Target: orotate phosphoribosyltransferase from Planctomycetota

Target sequence: MNEFDSDALKQLLRSEALKFGDFTLASGKKASYYLDCRNLTLHPKAANLIAAGMLQQMDANGPLPDAVGGMAIGADPITAAIITVAGRRDLPLRGFMVRKEPKGHGTGRQVEGPVQPGQRVVIVEDVITSGGSALKAVDAAQAFGLEVIGVLAIIDRLAGGQQAFADRGLKLQTLYTVRDFGIEPQ

Starting minibinder sequence: GKAYYKKLQELAIFANKKGVYKPGNEKEGRKFLKELAKLIKNFNKYVKDPEDREYVKKLMSYLLRLLAKNPKFKGEVKKLKKELDKA

Modelled complex:
């Protein structure tokens, strides 16, 4: 079993996704750092490492889920990376995607992919702030009939997400928090 | 129509959010069961497309299994499962 190289991914996150400075966000709020995890999830080495780390965590938690998936479009590269690595390991783990908006016709479902009601799933995300986006993905998965057994993300900004998931009886696990990079949350 | 599917989706979210199958939540479980029974009764009226029928039957079967985690509902779940399988 290959151990996840968390130092390598941490180094890539610092060099590719994290920038320090004085930023004015679109909201008008000031920030001392900027984080764009797409530079990791669409990076060939980082995508592989993310998948390895998330698979290791899921394996440590107990029986693997039947599938992983999350809110489009940020989760989709993570889902693709995980199922690719799973495929190389002959694991039967599948993927799904969650649309931001339901279809305007048919059953109005938001879940796309080779999954069925009753299957056990993990929701994946790139970044957790308040947890709102991931919780919407949980709601959509549950509306489809999936049993959500946990949530995994690359990084927690420590902005209330842990409590939001705890209030729902869900475990949030992340590969990093912003503290791993010397950032203290407000 | 669309209202039927929306109600089913809301019921699925409600079941998980409220833990309708958990011991001590039998009042919520009975409310959930009553609403699910109505959707099962009206299944043939509102769900016509063959792929949608397969999907909805699987979803309803899952919701019944979820509720059956509480033994107090196993009898009613079994009854409704038979009704759904006939549909």
């Amino acid at each position: 079993m290959n151990e996840f190289d968390s130092d390598a991914l941490k180094q890539l996150l610092r060099s590719e996704a994290l920038k320090f400075g004085d930023f004015t966000l679109a909201s008008g709020k000031k920030a001392s750092y900027y984080l764009d995890c797409r530079n990791l999830t669409l990076h060939p080495k980082a995508a592989n490492l993310i998948a390895a780390g998330m698979l290791q965590q899921m394996d440590a938690n107990g029986p693997l889920p039947d599938a992983v998936g999350g809110m489009a479009i940020g989760a989709d590269p993570i889902t693709a990376a995980i199922i690719t690595v799973a495929g190389r390991r002959d694991l039967p783990l599948r993927g799904f995607m969650v649309r931001k908006e339901p279809k305007g016709h048919g059953t109005g479902r938001q879940v796309e992919g080779p999954v069925q009601p009753g299957q056990r799933v993990v929701i994946v995300e790139d970044v957790i702030t308040s947890g709102g986006s991931a919780l919407k993905a949980v709601d959509a998965a549950q509306a489809f009939g999936l049993e959500v057994i946990g949530v995994l993300a690359i990084i927690d900004r420590l902005a209330g997400g842990q409590q939001a998931f705890a209030d729902r009886g869900l475990k949030l696990q992340t590969l990093y928090t912003v503290r791993d990079f010397g950032i203290e949350p407000q | 129509g669309k209202a039927y599917y929306k109600k089913l989706q809301e019921l699925a979210i409600f079941a998980n959010k409220k833990g309708v199958y958990k011991p001590g939540n039998e009042k919520e479980g009975r409310k959930f069961l009553k609403e699910l029974a109505k959707l099962i009764k009206n299944f043939n009226k509102y769900v016509k497309d063959p792929e949608d029928r397969e999907y909805v039957k699987k979803l309803m079967s899952y919701l019944l299994r979820l509720l059956a985690k509480n033994p107090k509902f196993k009898g009613e779940v079994k009854k409704l499962k038979k009704e759904l399988d006939k549909a």

All structures and effects on binding were computational predictions, not measurements.

## Candidate 1

Gly19→Gln changed a binder loop residue that had no stable contact with the target. The variant behaved as an improved binder in the predictions and became the reference. Gln19 only grazed target Arg168 and Gly169, so the gain may also have reflected a less flexible loop.

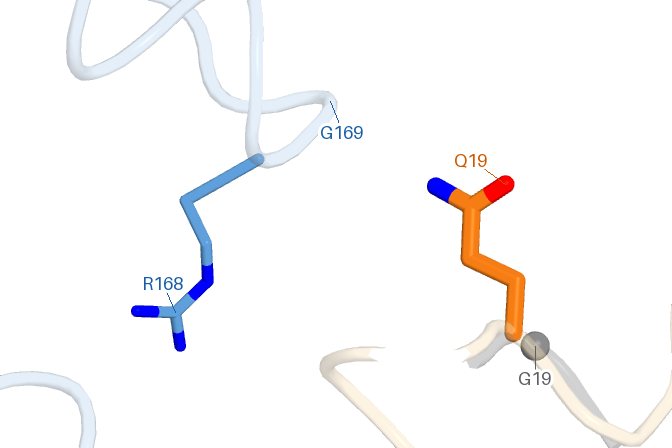
Gly19→Gln near target Arg168 and Gly169, with the old residue in gray, the new side chain in orange and target residues in blue. In every panel, a dashed line is a polar contact in that particular model; the text goes by what most predictions agree on, which may be fewer bonds.

## Candidate 2

Leu59→His + Tyr62→Phe altered binder helix 3, where Leu59 had rested against target Pro117, and Tyr62 against Gly118 and Gly145. Calculations indicated that the pair disfavored complex formation, and the reference stood. His59 added target Phe144 and a hydrogen bond to the Gly145 backbone, while Phe62 reached Glu147. Losses elsewhere may have outweighed this: binder Gln9 released the target Gly108 backbone, and binder Tyr55 left Thr107.

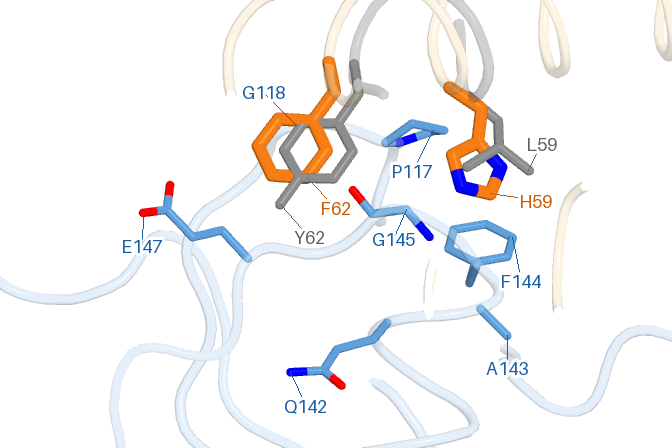
Leu59→His + Tyr62→Phe with target Pro117, Gly118, Phe144, Gly145 and Glu147.

## Candidate 3

Asn16→Gln + Leu59→His replaced residues touching target Gln142 and Pro117, respectively. Benchmarked against the reference, the variant ranked lower for predicted binding and was dropped. Gln16 hydrogen-bonded to target Gln142 and the Leu146 and Val148 backbones, His59 added Phe144 and Gly145, and binder Lys69 formed a salt bridge with Glu147. Binder Gln9 lost target Gly108 and binder Asp52 lost Thr107, but these mixed changes did not clearly explain the decline.

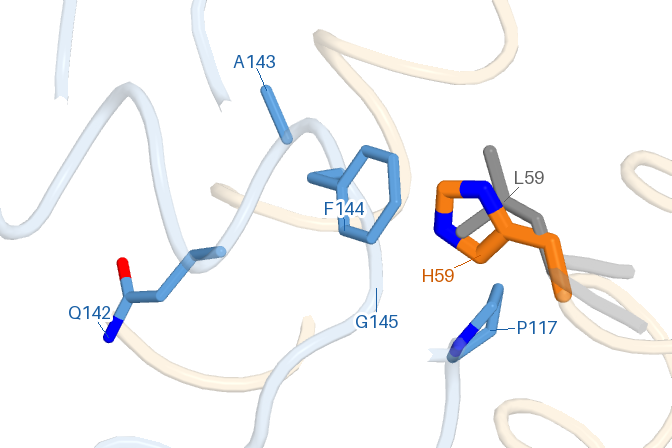
Leu59→His with target Pro117, Phe144 and Gly145.

## Candidate 4

Ala12→Gly + Gln19→Lys changed a helix 1 residue lying against target Ala143 and the loop residue near Arg168. Predicted binding deteriorated sharply versus the reference, which was retained. No reliable binding geometry emerged. Glycine may have destabilized the helix, or lysine may have repelled target Arg168.

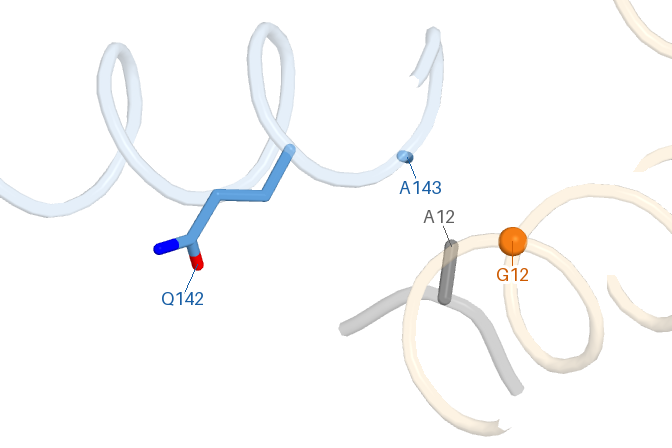
Ala12→Gly with target Gln142 and Ala143.

## Candidate 5

Asn16→Gln + Lys69→Arg replaced one residue contacting target Gln142 and another just brushing Glu147. The variant was modelled as an improved binder and became the reference. Gln16 again hydrogen-bonded to target Gln142 and the Leu146 and Val148 backbones, while Arg69 formed a salt bridge with Glu147. Binder Tyr62 gained a hydrogen bond to that glutamate, and binder Ile13 reached Gln142. The longer side chains probably brought their polar groups within range, although neither mutation was tested alone.

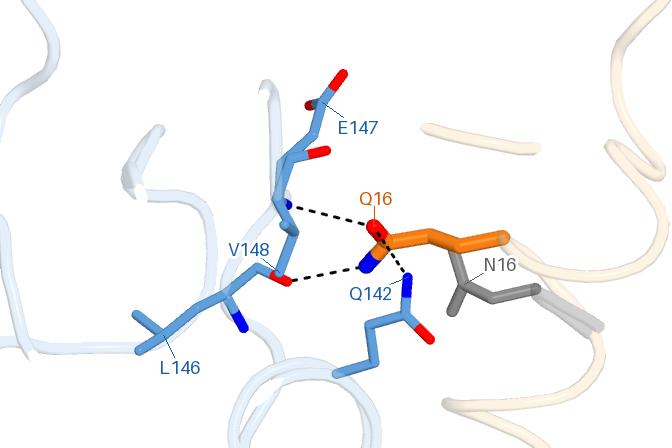
Asn16→Gln with target Gln142, Leu146, Glu147 and Val148.

## Candidate 6

Asp52→Glu + Leu59→Met changed helix 3 residues set against target Thr107 and Pro117. The pair was calculated to disfavor complex formation and was discarded. Met59 added target Phe144 and Gly145, but Glu52 scarcely reached Thr107. Binder Tyr5, Gln9 and Ala12 lost contacts with target Gly106, Gly108 and Ala143, respectively, suggesting that gains along helix 3 came at the expense of helix 1.

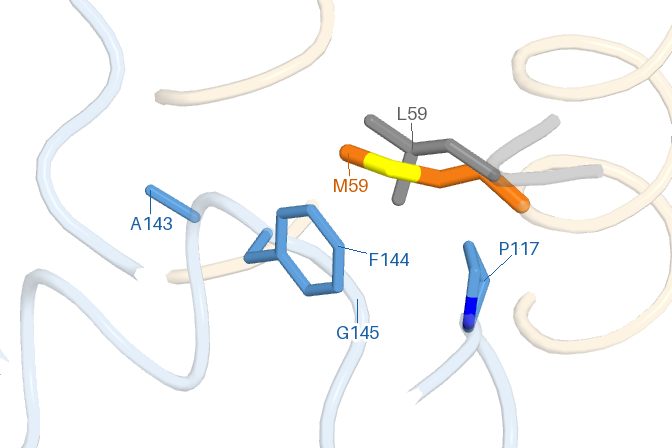
Leu59→Met with target Pro117, Phe144 and Gly145.

## Candidate 7

Gln9→Glu + Ala12→Gln altered two residues touching target Ala143; Gln9 had also hydrogen-bonded to the Thr107 and Gly108 backbones. The variant ranked far below the reference for predicted binding and was not kept. It could not be placed reliably on the target. Glutamate lacks the amide that can donate hydrogen bonds to backbone carbonyls, and glutamine may have crowded position 12; either could have been responsible.

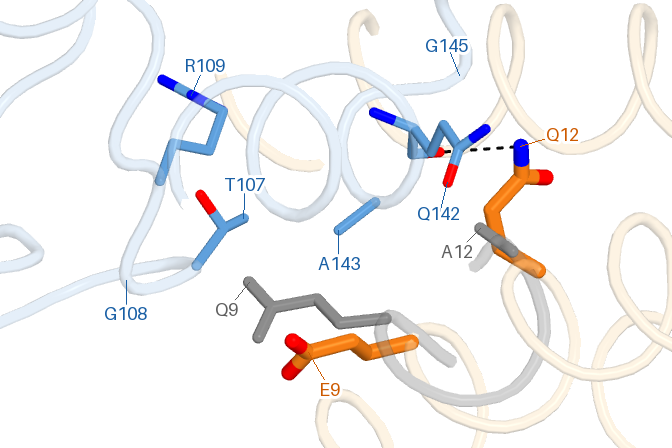
Gln9→Glu + Ala12→Gln with target Thr107, Gly108, Gln142 and Ala143.

## Candidate 8

Tyr62→His replaced a ring that covered target Pro117, Gly118 and Gly145 and hydrogen-bonded to Glu147. Computed binding deteriorated versus the reference, so tyrosine stayed. His62 touched the same residues but hydrogen-bonded to the Gly145 backbone instead. A smaller, more polar ring probably suited this glycine-rich surface less well.

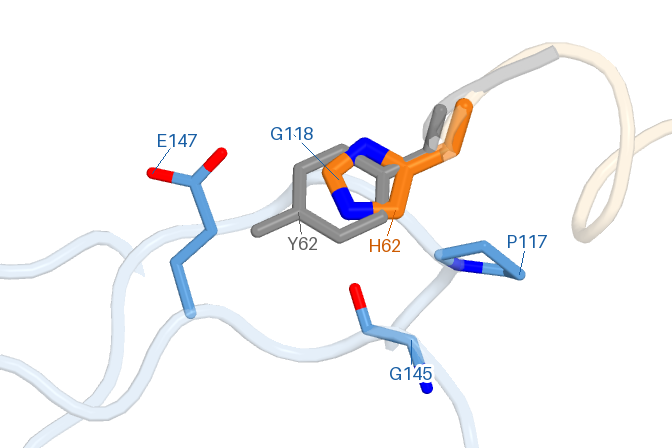
Tyr62→His with target Pro117, Gly118, Gly145 and Glu147.

## Candidate 9

Tyr5→Phe removed the hydroxyl from a helix 1 ring lying on target Gly106 and Thr107. In the predictions, the variant behaved as a binder equivalent to the reference and was not adopted. Phe5 kept both contacts, suggesting that the hydroxyl contributed little.

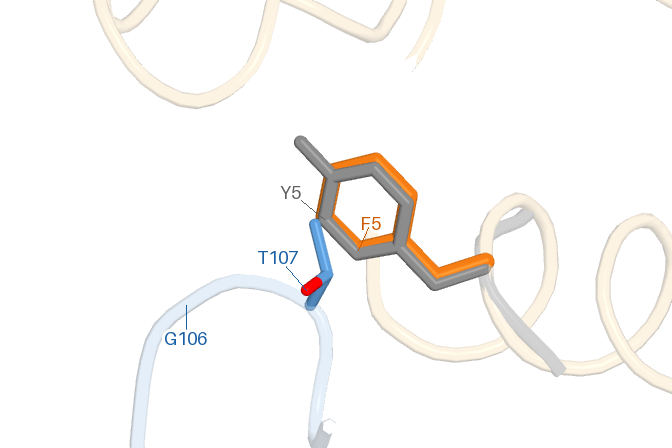
Tyr5→Phe with target Gly106 and Thr107.

## Candidate 10

Leu59→His + Tyr62→Phe was applied to the reference now carrying Gln16 and Arg69. Leu59 had touched target Pro117, while Tyr62 had covered Pro117, Gly118 and Gly145 and hydrogen-bonded to Glu147. Calculations indicated that the pair favored complex formation, and the variant became the reference.

His59 added target Phe144 and Gly145, Phe62 lay against Gly118, Gly145 and Glu147, and binder Tyr55 gained a hydrogen bond to the Phe144 backbone. Binder Lys17 no longer held its charge close to target Arg168, although binder Gln9 lost Gly108 and Ala12 loosened from Ala143. The contrast with candidate 2 pointed to a dependence on background: with Gln16 and Arg69 securing target residues 146–148, the new rings may have fitted more favorably.

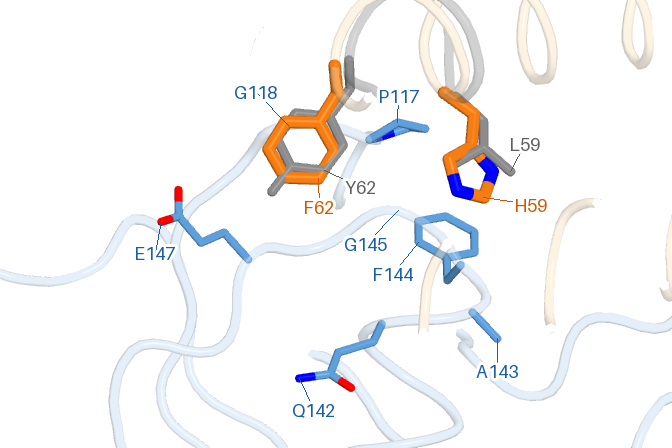
Leu59→His + Tyr62→Phe with target Pro117, Gly118, Phe144, Gly145 and Glu147.

## Candidate 11

Phe14→Tyr + Val77→Ala changed residues in binder helices 1 and 4, neither in lasting contact with the target. The variant ranked about equally with the reference for predicted binding and was not carried forward. Both new residues also stayed off the interface, which probably explained the result.

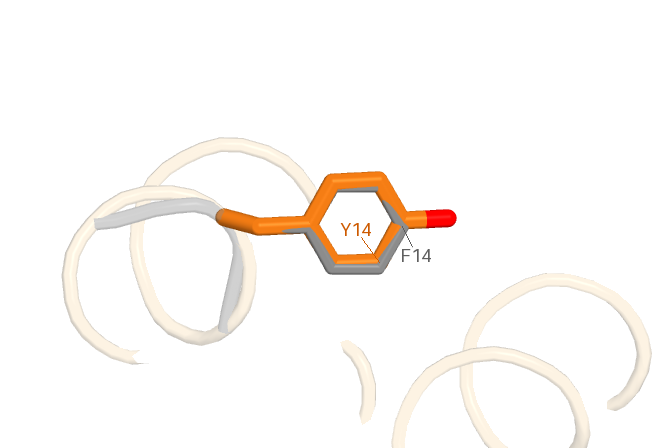
Phe14→Tyr, with no target residue near enough to be drawn.

## Candidate 12

Gln19→Thr + His59→Tyr replaced the loop residue grazing target Gly169 and the ring against Pro117, Phe144 and Gly145. Predicted binding deteriorated greatly, leaving the reference unchanged. Thr19 made no stable contact, while Tyr59 added a hydrogen bond to the target Ala143 backbone. Binder Tyr5 and Gln9 lost their hold on the target Gly106–Thr107 loop. The larger ring may have displaced the binder, though Thr19 could also have contributed.

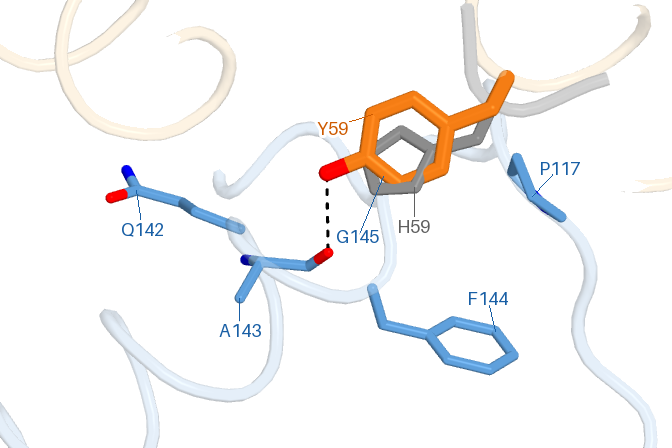
His59→Tyr with target Pro117, Ala143, Phe144 and Gly145.

## Candidate 13

Gln16→Met + Tyr55→Thr removed the amide bonded to target Gln142, Leu146 and Val148 and the helix 3 ring spanning Thr107, Arg109, Pro117 and Phe144. The variant was predicted to be a severely compromised binder and was dropped. Its position on the target was uncertain. Methionine cannot reproduce the amide's hydrogen bonds, nor threonine the ring's reach, so both mutations were plausible causes.

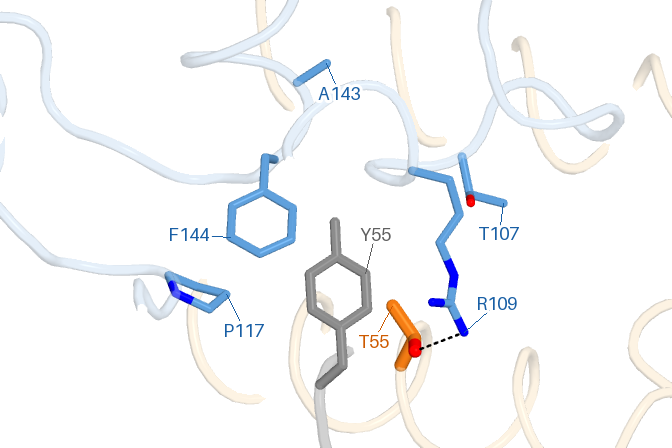
Tyr55→Thr with target Thr107, Arg109, Pro117 and Phe144.

## Candidate 14

Ala12→Leu + Lys58→Tyr changed a residue lightly touching target Gln142 and Ala143, and a helix 3 lysine that hydrogen-bonded to Gln116 and lay against Pro117. Calculations indicated that the pair strongly disfavored complex formation, and the reference stood. No dependable complex was obtained. Leucine may have been too bulky, or tyrosine may have disrupted the Gln116 contact.

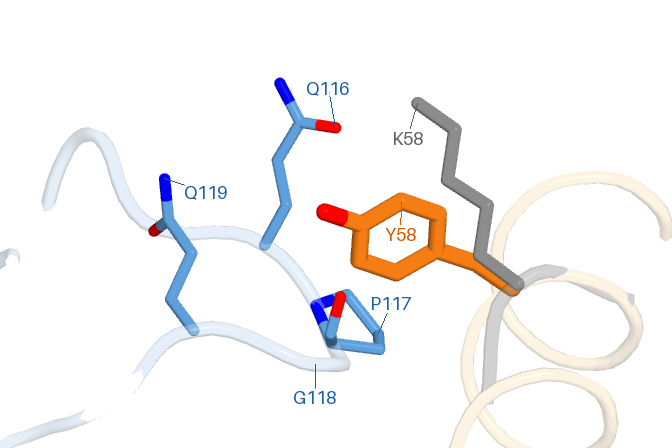
Lys58→Tyr, overlaid on the reference pose, with target Gln116, Pro117, Gly118 and Gln119.

## Candidate 15

Tyr55→Met + Arg69→Lys replaced the ring spanning target Thr107, Arg109, Pro117 and Phe144 and the arginine paired with Glu147. Benchmarked against the reference, the variant ranked far lower for predicted binding and was discarded. Lys69 preserved the salt bridge, whereas Met55 kept only Pro117 and Phe144, without the backbone hydrogen bond. Binder Tyr5 and Gln9 again released the target Gly106–Thr107 loop. Loss of the ring seemed the likelier cause but was not isolated.

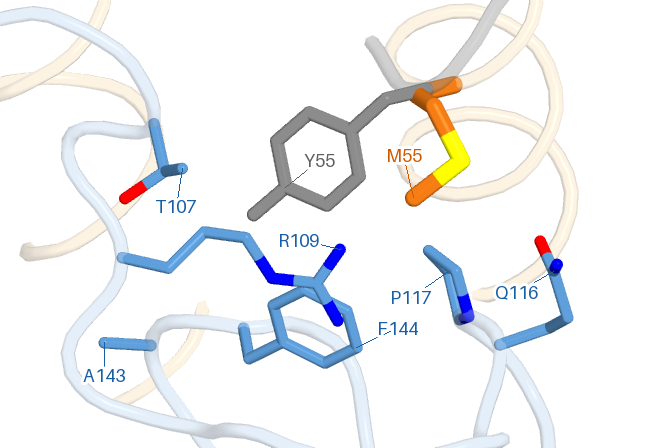
Tyr55→Met with target Thr107, Arg109, Pro117 and Phe144.

## Final design and target preferences

Candidate 10 was the best design overall and ranked far above the start for predicted binding. It carried Asn16→Gln + Gly19→Gln + Leu59→His + Tyr62→Phe + Lys69→Arg, and its interface was modelled with confidence.

Final sequence: GKAYYKKLQELAIFAQKKQVYKPGNEKEGRKFLKELAKLIKNFNKYVKDPEDREYVKKHMSFLLRLLARNPKFKGEVKKLKKELDKA

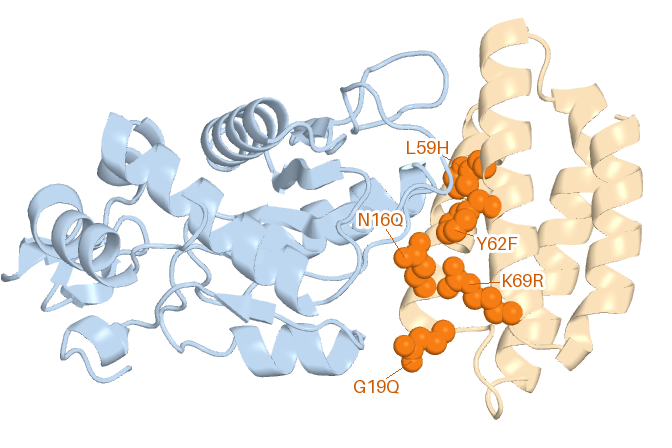
The final complex, with the target in pale blue, the binder in pale orange and side chains differing from the start as orange spheres.

The predictions favored an interface carried by two binder helices. On helix 1, they favored tyrosine or phenylalanine at position 5 and glutamine at 9 against the target Gly106–Thr107 loop, a small alanine at 12, and glutamine at 16 to reach the target Leu146 and Val148 backbones. Glutamine was preferred to glycine at loop position 19. On helix 3, they favored tyrosine at 55 spanning target Thr107, Pro117 and Phe144, lysine at 58 beside Gln116, and arginine at 69 opposite Glu147. Binder His59 and Phe62 helped as a pair, and only once Gln16 and Arg69 were present.

The predictions argued against histidine at binder position 62. From paired mutations only, they also argued against glycine or bulk at 12, an acid at 9, methionine at 16, a nonaromatic residue at 55, and tyrosine at 58 or 59. Extra contacts elsewhere did not rescue predicted binding in any candidate that lost its hold on the target Gly106–Thr107 loop.